The target is an Immunity protein 43 domain-containing protein from Enterobacterales.

Target sequence: MKLYSLESQINSGGDVIDISDPKGRISSYFIWSEGNGSFLNFMTPHGVAQKKIRYSDVSELDFLSANIGVPIFSEKAMNEIDDFIPGKLEWYKIIISCEGRDVACNLCKVNRYLSLIDKDKSFFRVLSDGEKILSKAVYKDTFEDDFIIARDVDFKERLVVSQSFVDFCHSKNLKINFDSPV

Starting binder sequence: DEKDRNLEEFYQQLLNEFKKDKNGESADKDYRDYFRDLKDRDDRREFQSVRDRFLRRRRLLQQ

In silico complex, binder last:
Amino acid sequence: MKLYSLESQINSGGDVIDISDPKGRISSYFIWSEGNGSFLNFMTPHGVAQKKIRYSDVSELDFLSANIGVPIFSEKAMNEIDDFIPGKLEWYKIIISCEGRDVACNLCKVNRYLSLIDKDKSFFRVLSDGEKILSKAVYKDTFEDDFIIARDVDFKERLVVSQSFVDFCHSKNLKINFDSPV
Amino acid sequence: DEKDRNLEEFYQQLLNEFKKDKNGESADKDYRDYFRDLKDRDDRREFQSVRDRFLRRRRLLQQ
């Protein structure tokens, strides 16, 4: 099964949105499934488009890469994807500021974790305080079960989509790029 | 190598900013500049992973 990473159509697939997460609540809940997300009842996540990004990019693109490993989908894309895999994703409103204007988008929580990384072929780094990180990811090419979108069970910041997800997005003319999984 | 040193320096900068600012708030703009110019997609993802794990660690320490 061929896997892909999600990328924005601008900035050569690099990050375009800086999500404000000073207490780490957003990344902990969305990436690591830590906590219950109740803080989202009392605040709306906020992001700021990087200087080179235009309002038209933010308002017209269907996927925006963030500084943390949480997908940002347009309202259109989030609705289409939910229709494709109903009940499989959670999403929460995020407000993106760009050029003095606001755009409402969706932070997507992917709750499926699978063993995606080929640990024999991948490269790892241990930081000076003992933190182990994935330096170069090599993904498995065979899986016991089919899936559409998932995070790695050990390196949860790594998120991939299937060929079926890619084909669906193209069939709906969603403005999302896809490239080899990283 | 140079990549290893740059990534370790980035991580230490995040940790030092956290220690200096007892609120745990920092200007993320400077940190992102280190990996926004990287052309290699694996390298960019590695730097993003360092940030993601730092934010998780900060959250756990602030409970």

All structures and binding outcomes here are computed predictions, not measurements.

## Round 1

The binder receives Lys3Arg and Asp52Phe. Lys3 lies near the like-charged target Arg125, while Asp52 touches target Ile31, Ile68 and Glu157 and hydrogen-bonds to the Gly69 backbone.

The predicted affinity class is essentially unaltered, so the starting design remains the reference for comparison. Arg3 preserves the charge repulsion. Phe52 rests against target Ile68, Gly69 and Glu157, perhaps trading the hydrogen bond for nonpolar contact of similar value.

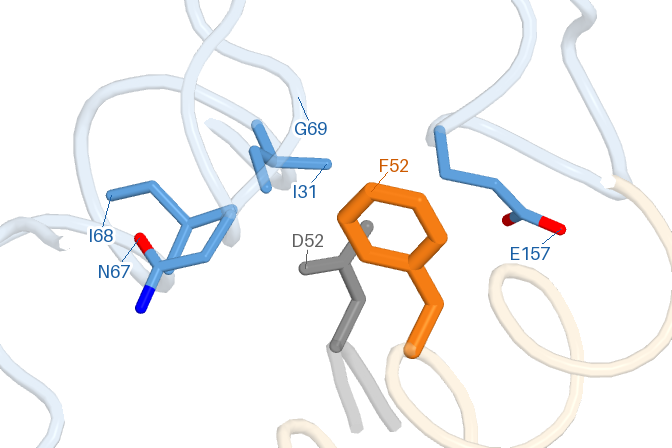
Asp52Phe beside target Ile31, Ile68, Gly69 and Glu157, with the old side chain gray, the new one orange and target residues blue. Dashes in these pictures mark polar contacts in a single prediction; the description keeps to bonds found in a majority of the models.

## Round 2

The replacements are Arg36Phe and Arg41Glu. Binder loop residue Arg36 has no stable contact, whereas Arg41, in helix 2, forms salt bridges with target Glu7 and Asp179 and also engages Ser180 and Val182.

Predicted affinity is reduced, and both are discarded. The variant cannot be placed reliably. Glu41 would face two carboxylates, a plausible source of repulsion, though Phe36 may contribute.

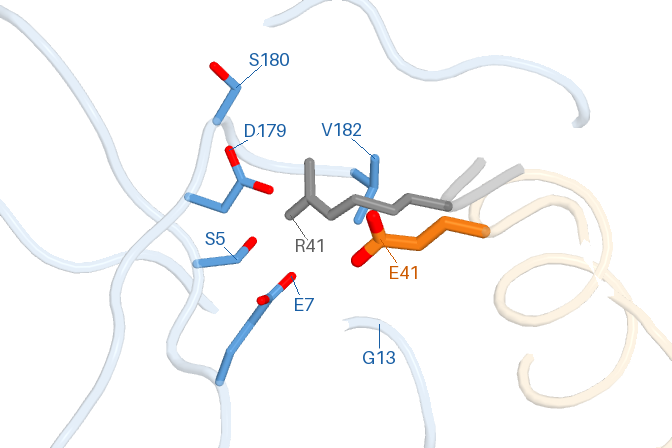
Arg41Glu with target Glu7, Asp179, Ser180 and Val182.

## Round 3

Arg41Asn alters the same bridging residue and accompanies Arg58Met. Binder Arg58 hydrogen-bonds to the target Pro22 backbone.

The variant is predicted to bind about as strongly, and the reference stands. Met58 makes no lasting contact, but Asn41 hydrogen-bonds to target Glu7 and Asp179, suggesting that a neutral donor can serve this acidic patch.

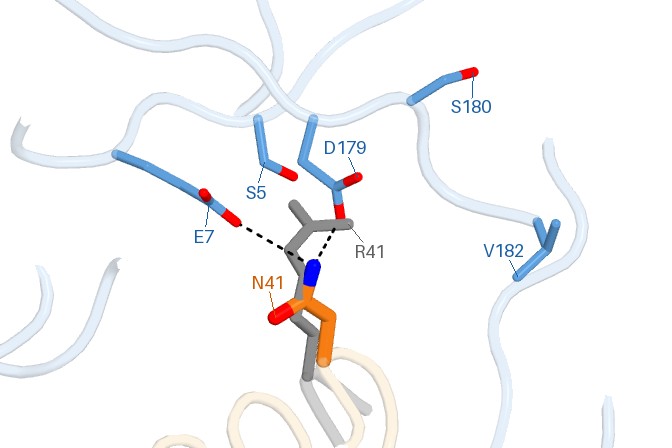
Arg41Asn with target Glu7, Asp179 and Ser180.

## Round 4

Arg41Tyr and Asp52Glu change the binder residues facing target Glu7 and Asp179, and target Ile31, Ile68 and Glu157, respectively.

The computed affinity class is compromised, and neither is kept. No dependable binding mode emerges. Tyrosine's ring may fit the acidic patch poorly, or the longer Glu52 may bring its charge closer to target Glu157.

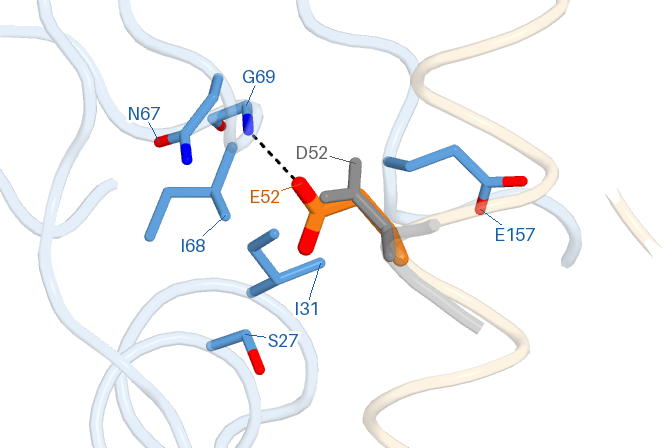
Asp52Glu with target Ile31, Ile68 and Glu157.

## Round 5

Leu15Glu is paired with Asp52Leu. Binder Leu15, in helix 1, only grazes target Asp129, and Asp52 lies against target Ile31, Ile68 and Glu157.

Modelled affinity improves, and this variant becomes the reference. Glu15 has no stable partner, while Leu52 nestles against target Ile31, Trp32 and Ile68. An aliphatic side chain likely suits this hydrophobic patch better than a carboxylate, although its effect is not isolated.

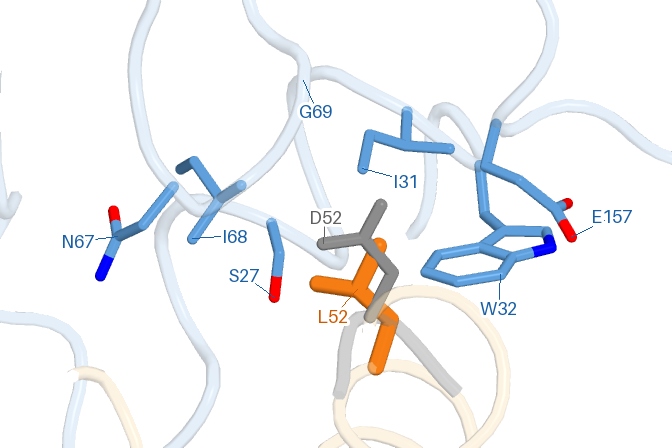
Asp52Leu with target Ile31, Trp32 and Ile68.

## Round 6

The replacements are Leu7Met and Leu55Phe. Binder Leu7 leans on target Arg125, and Leu55 skims the target loop from Asp21 to Gly24.

The variant is predicted to bind less strongly and is set aside. Met7 loses the Arg125 contact, and Phe55 only brushes target Pro22. The binder shifts, breaking salt bridges from its Arg36 to target Asp18 and its Arg41 to target Asp179. Either change in shape could be responsible.

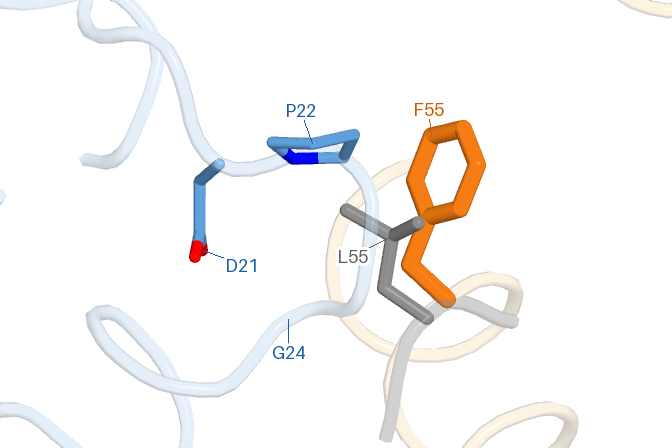
Leu55Phe with target Asp21, Pro22 and Gly24.

## Round 7

Glu46Lys and Arg57Trp both fall in helix 2. Binder Glu46 pairs with target Arg125 and touches Ser135, while binder Arg57 pairs with target Asp129.

The predicted affinity class is severely compromised, and both are dropped. The model finds no convincing arrangement. Two salt bridges are removed, and Lys46 would put a positive charge beside target Arg125, which may compound the loss.

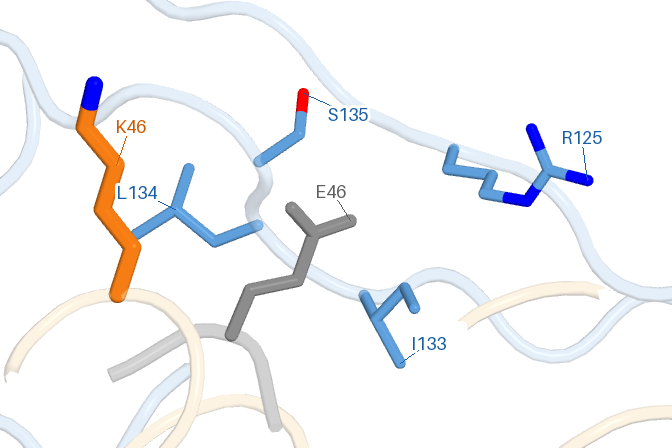
Glu46Lys with target Arg125, Ile133 and Ser135.

## Round 8

Gln48Asn accompanies Arg53Pro. Binder Gln48 hydrogen-bonds to the target Asn67 backbone, and Arg53 touches target Leu127 and forms a salt bridge with Glu131.

Computed affinity is greatly reduced, leaving the reference in place. The binding geometry is uncertain. Proline lacks a backbone amide hydrogen and probably distorts helix 2, while the shorter Asn48 may not reach its partner.

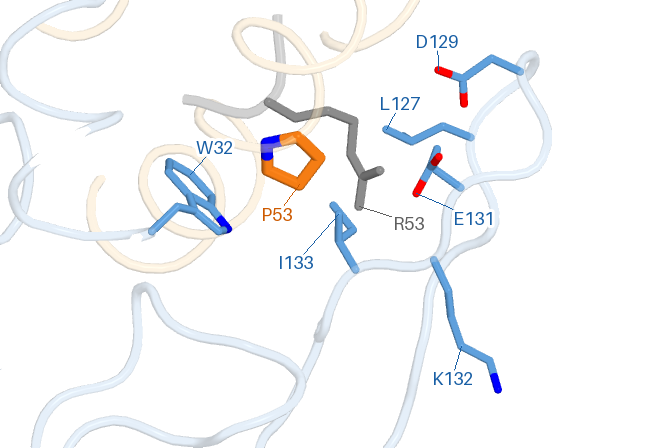
Arg53Pro, overlaid on the reference pose, with target Leu127, Glu131 and Ile133.

## Round 9

Arg32Lys alone changes a binder loop residue that rests against target Asp18.

The variant is expected to bind far less strongly and is not retained. Its position on the target is unresolved. Since charge is conserved, arginine's reach or flat guanidinium group may matter, but the contacts do not explain so large a loss.

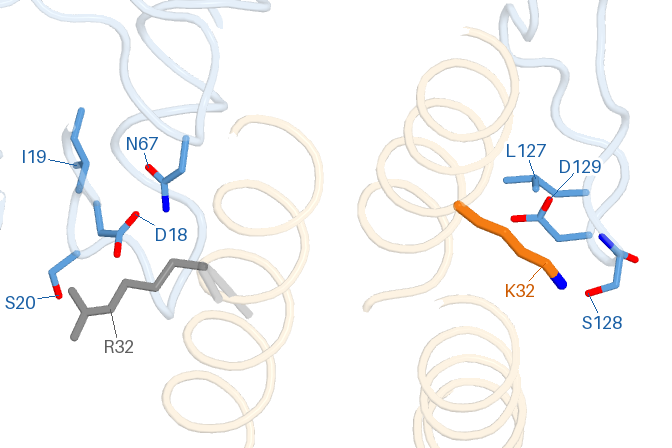
Arg32Lys, overlaid on the reference pose, with target Asp18, Ile19 and Ser20.

## Round 10

Glu46Ser alone shortens the binder side chain that pairs with target Arg125 and covers Ser135.

The modelled affinity class is heavily compromised, and the reference is unchanged. No reliable complex is obtained. Serine may be too small to cover this target strand, and it also supports a helix less well.

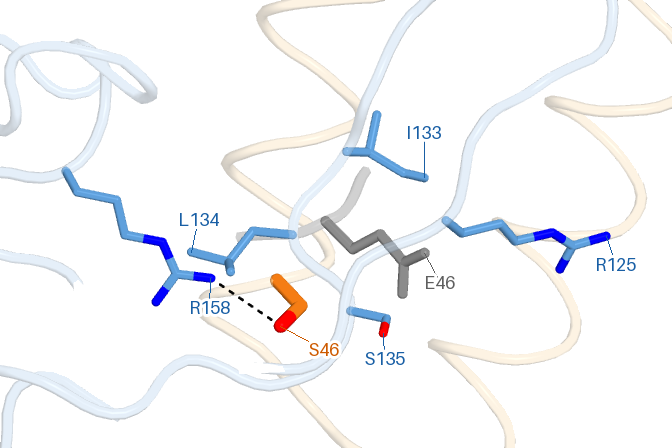
Glu46Ser with target Arg125, Ile133 and Ser135.

## Round 11

Tyr11Phe is combined with Arg36Gln. Binder Tyr11 lightly contacts target Leu127, and Arg36 now bridges to target Asp18 and touches Gln50.

Predicted affinity is sharply reduced, and neither is carried forward. The variant lacks a well-defined placement. Losing the Asp18 salt bridge is a plausible cause, though removal of the tyrosine hydroxyl cannot be excluded.

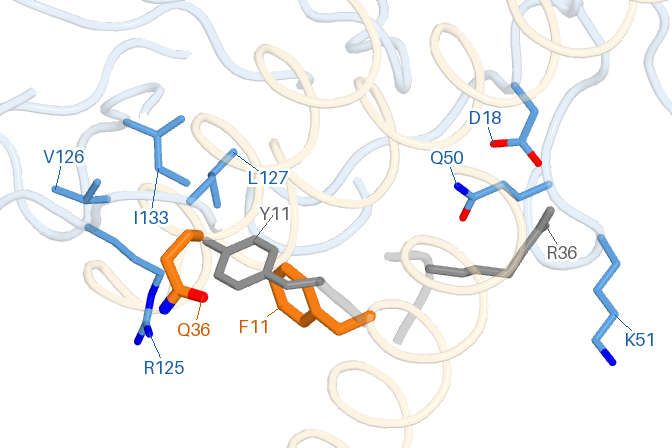
Tyr11Phe and Arg36Gln, overlaid on the reference pose, with target Asp18, Gln50 and Leu127.

## Round 12

The replacements are Glu46Ile and Arg59Trp. Binder Glu46 engages target Arg125 and Ser135, while Arg59 lies against the like-charged target Arg25.

The variant is predicted to bind more strongly and becomes the reference. Ile46 keeps the Ser135 contact, suggesting that coverage can substitute for the salt bridge. Trp59 spreads across target Lys23, Gly24, Arg25 and Ser28, and its backbone hydrogen-bonds to that of Lys23. Broader contact and relieved repulsion may both help, but the replacements' shares are unknown.

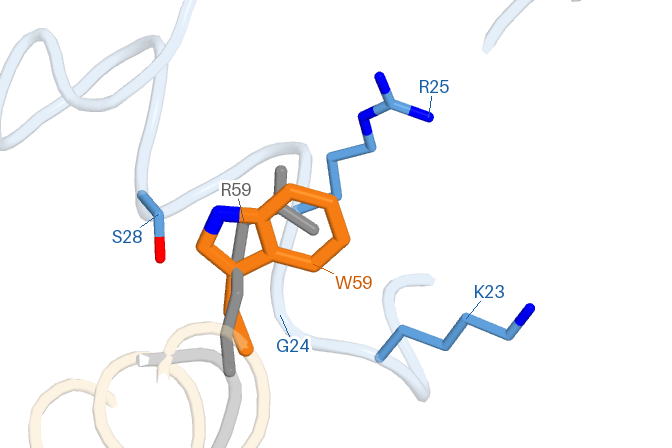
Arg59Trp with target Lys23, Gly24, Arg25 and Ser28.

## Round 13

Tyr11Leu accompanies Ile46Val. Binder Tyr11 now has no persistent contact, and Ile46 touches target Ser135.

The computed affinity class is about unaltered, and neither is adopted. Leu11 also finds no partner. Val46 still meets target Ser135, so the smaller branched side chain apparently suffices.

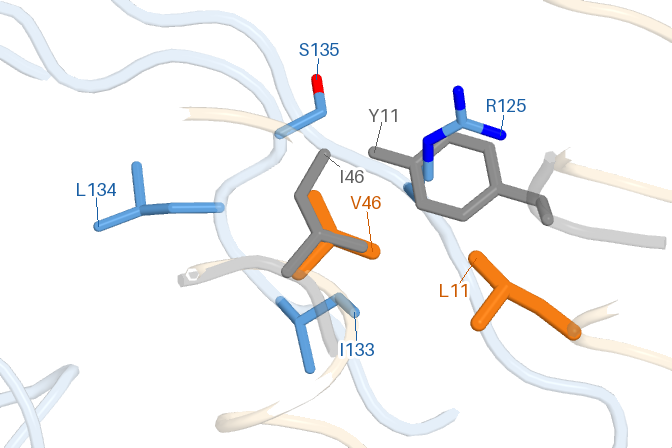
Ile46Val and Tyr11Leu with target Arg125, Ile133 and Ser135.

## Round 14

Tyr11Ile alone replaces the same unengaged tyrosine in binder helix 1.

Predicted affinity improves, making this the reference. Ile11 contacts target Arg125, and binder Glu15 gains a hydrogen bond to target Ser128. Because leucine made no such contact with Arg125, isoleucine's branching near the backbone may matter beyond simple hydrophobicity.

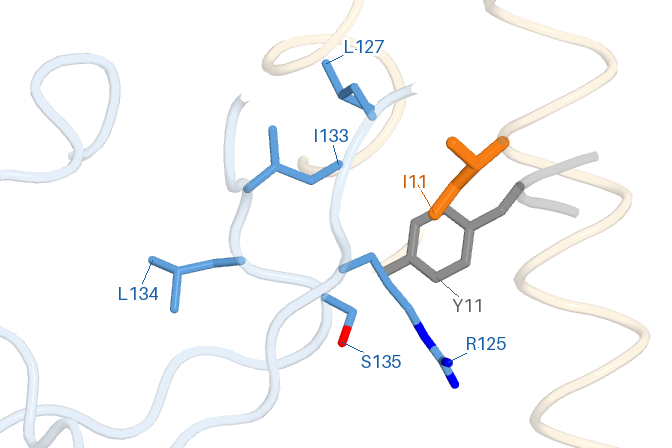
Tyr11Ile with target Arg125, Leu127 and Ile133.

## Round 15

Asp42Gln is paired with Arg53Lys. Binder Asp42 bridges to target Lys136. Binder Arg53 touches target Trp32 and Ile133 and forms salt bridges with Glu131 and Glu157.

The variant is expected to bind more strongly, and both replacements are kept. Gln42 only grazes target Val182, and Lys53 lies along target Glu131 and Ile133 without the salt bridges. Binder Asp30 gains contact with target Asp21, and Ile11 moves from target Arg125 to Leu127. A subtle reseating may help, but the local contacts do not explain the gain.

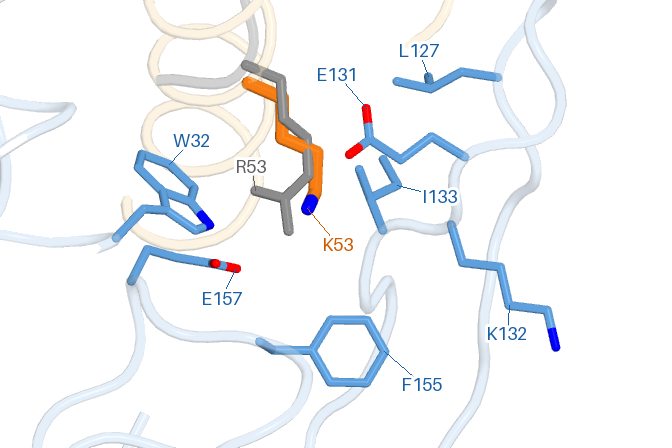
Arg53Lys with target Trp32, Glu131, Ile133 and Glu157.

## Final design and target preferences

The best design overall comes from round 15 and carries Tyr11Ile, Leu15Glu, Asp42Gln, Glu46Ile, Asp52Leu, Arg53Lys and Arg59Trp. Its interface is modelled with confidence, and its predicted binding is far better than that of the start.

Final binder sequence: DEKDRNLEEFIQQLENEFKKDKNGESADKDYRDYFRDLKDRQDRRIFQSVRLKFLRRRWLLQQ

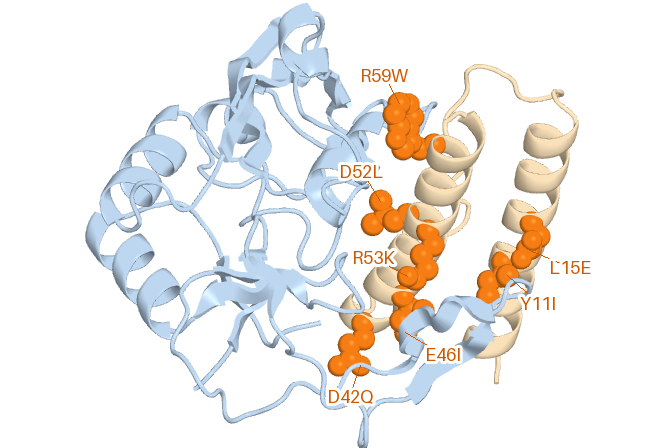
The final complex, with the target pale blue, the binder pale orange and side chains differing from the start as orange spheres.

The predictions favor nonpolar binder residues at several sites: Leu52 against target Ile31, Trp32 and Ile68, Trp59 over target Lys23 to Arg25 and Ser28, isoleucine or valine at 46 against target Ser135, and Ile11 near target Arg125 and Leu127. Only Ile11 shows its predicted benefit in isolation.

They also favor basic or hydrogen-donating side chains opposite the target's acids. Binder Arg36 meets Asp18, Arg41 meets Glu7 and Asp179 (asparagine appears tolerated), Arg56 meets Glu34, Arg57 meets Asp129, and Lys53 lies beside Glu131. Binder Arg32 is best retained, although its role is unclear.

The clearest replacements to avoid are Arg32Lys and Glu46Ser, each strongly unfavorable alone in the predictions. Paired replacements also caution against proline within helix 2, like charges facing the target at binder positions 41 and 46, and removal of the salt bridges at 36 and 57.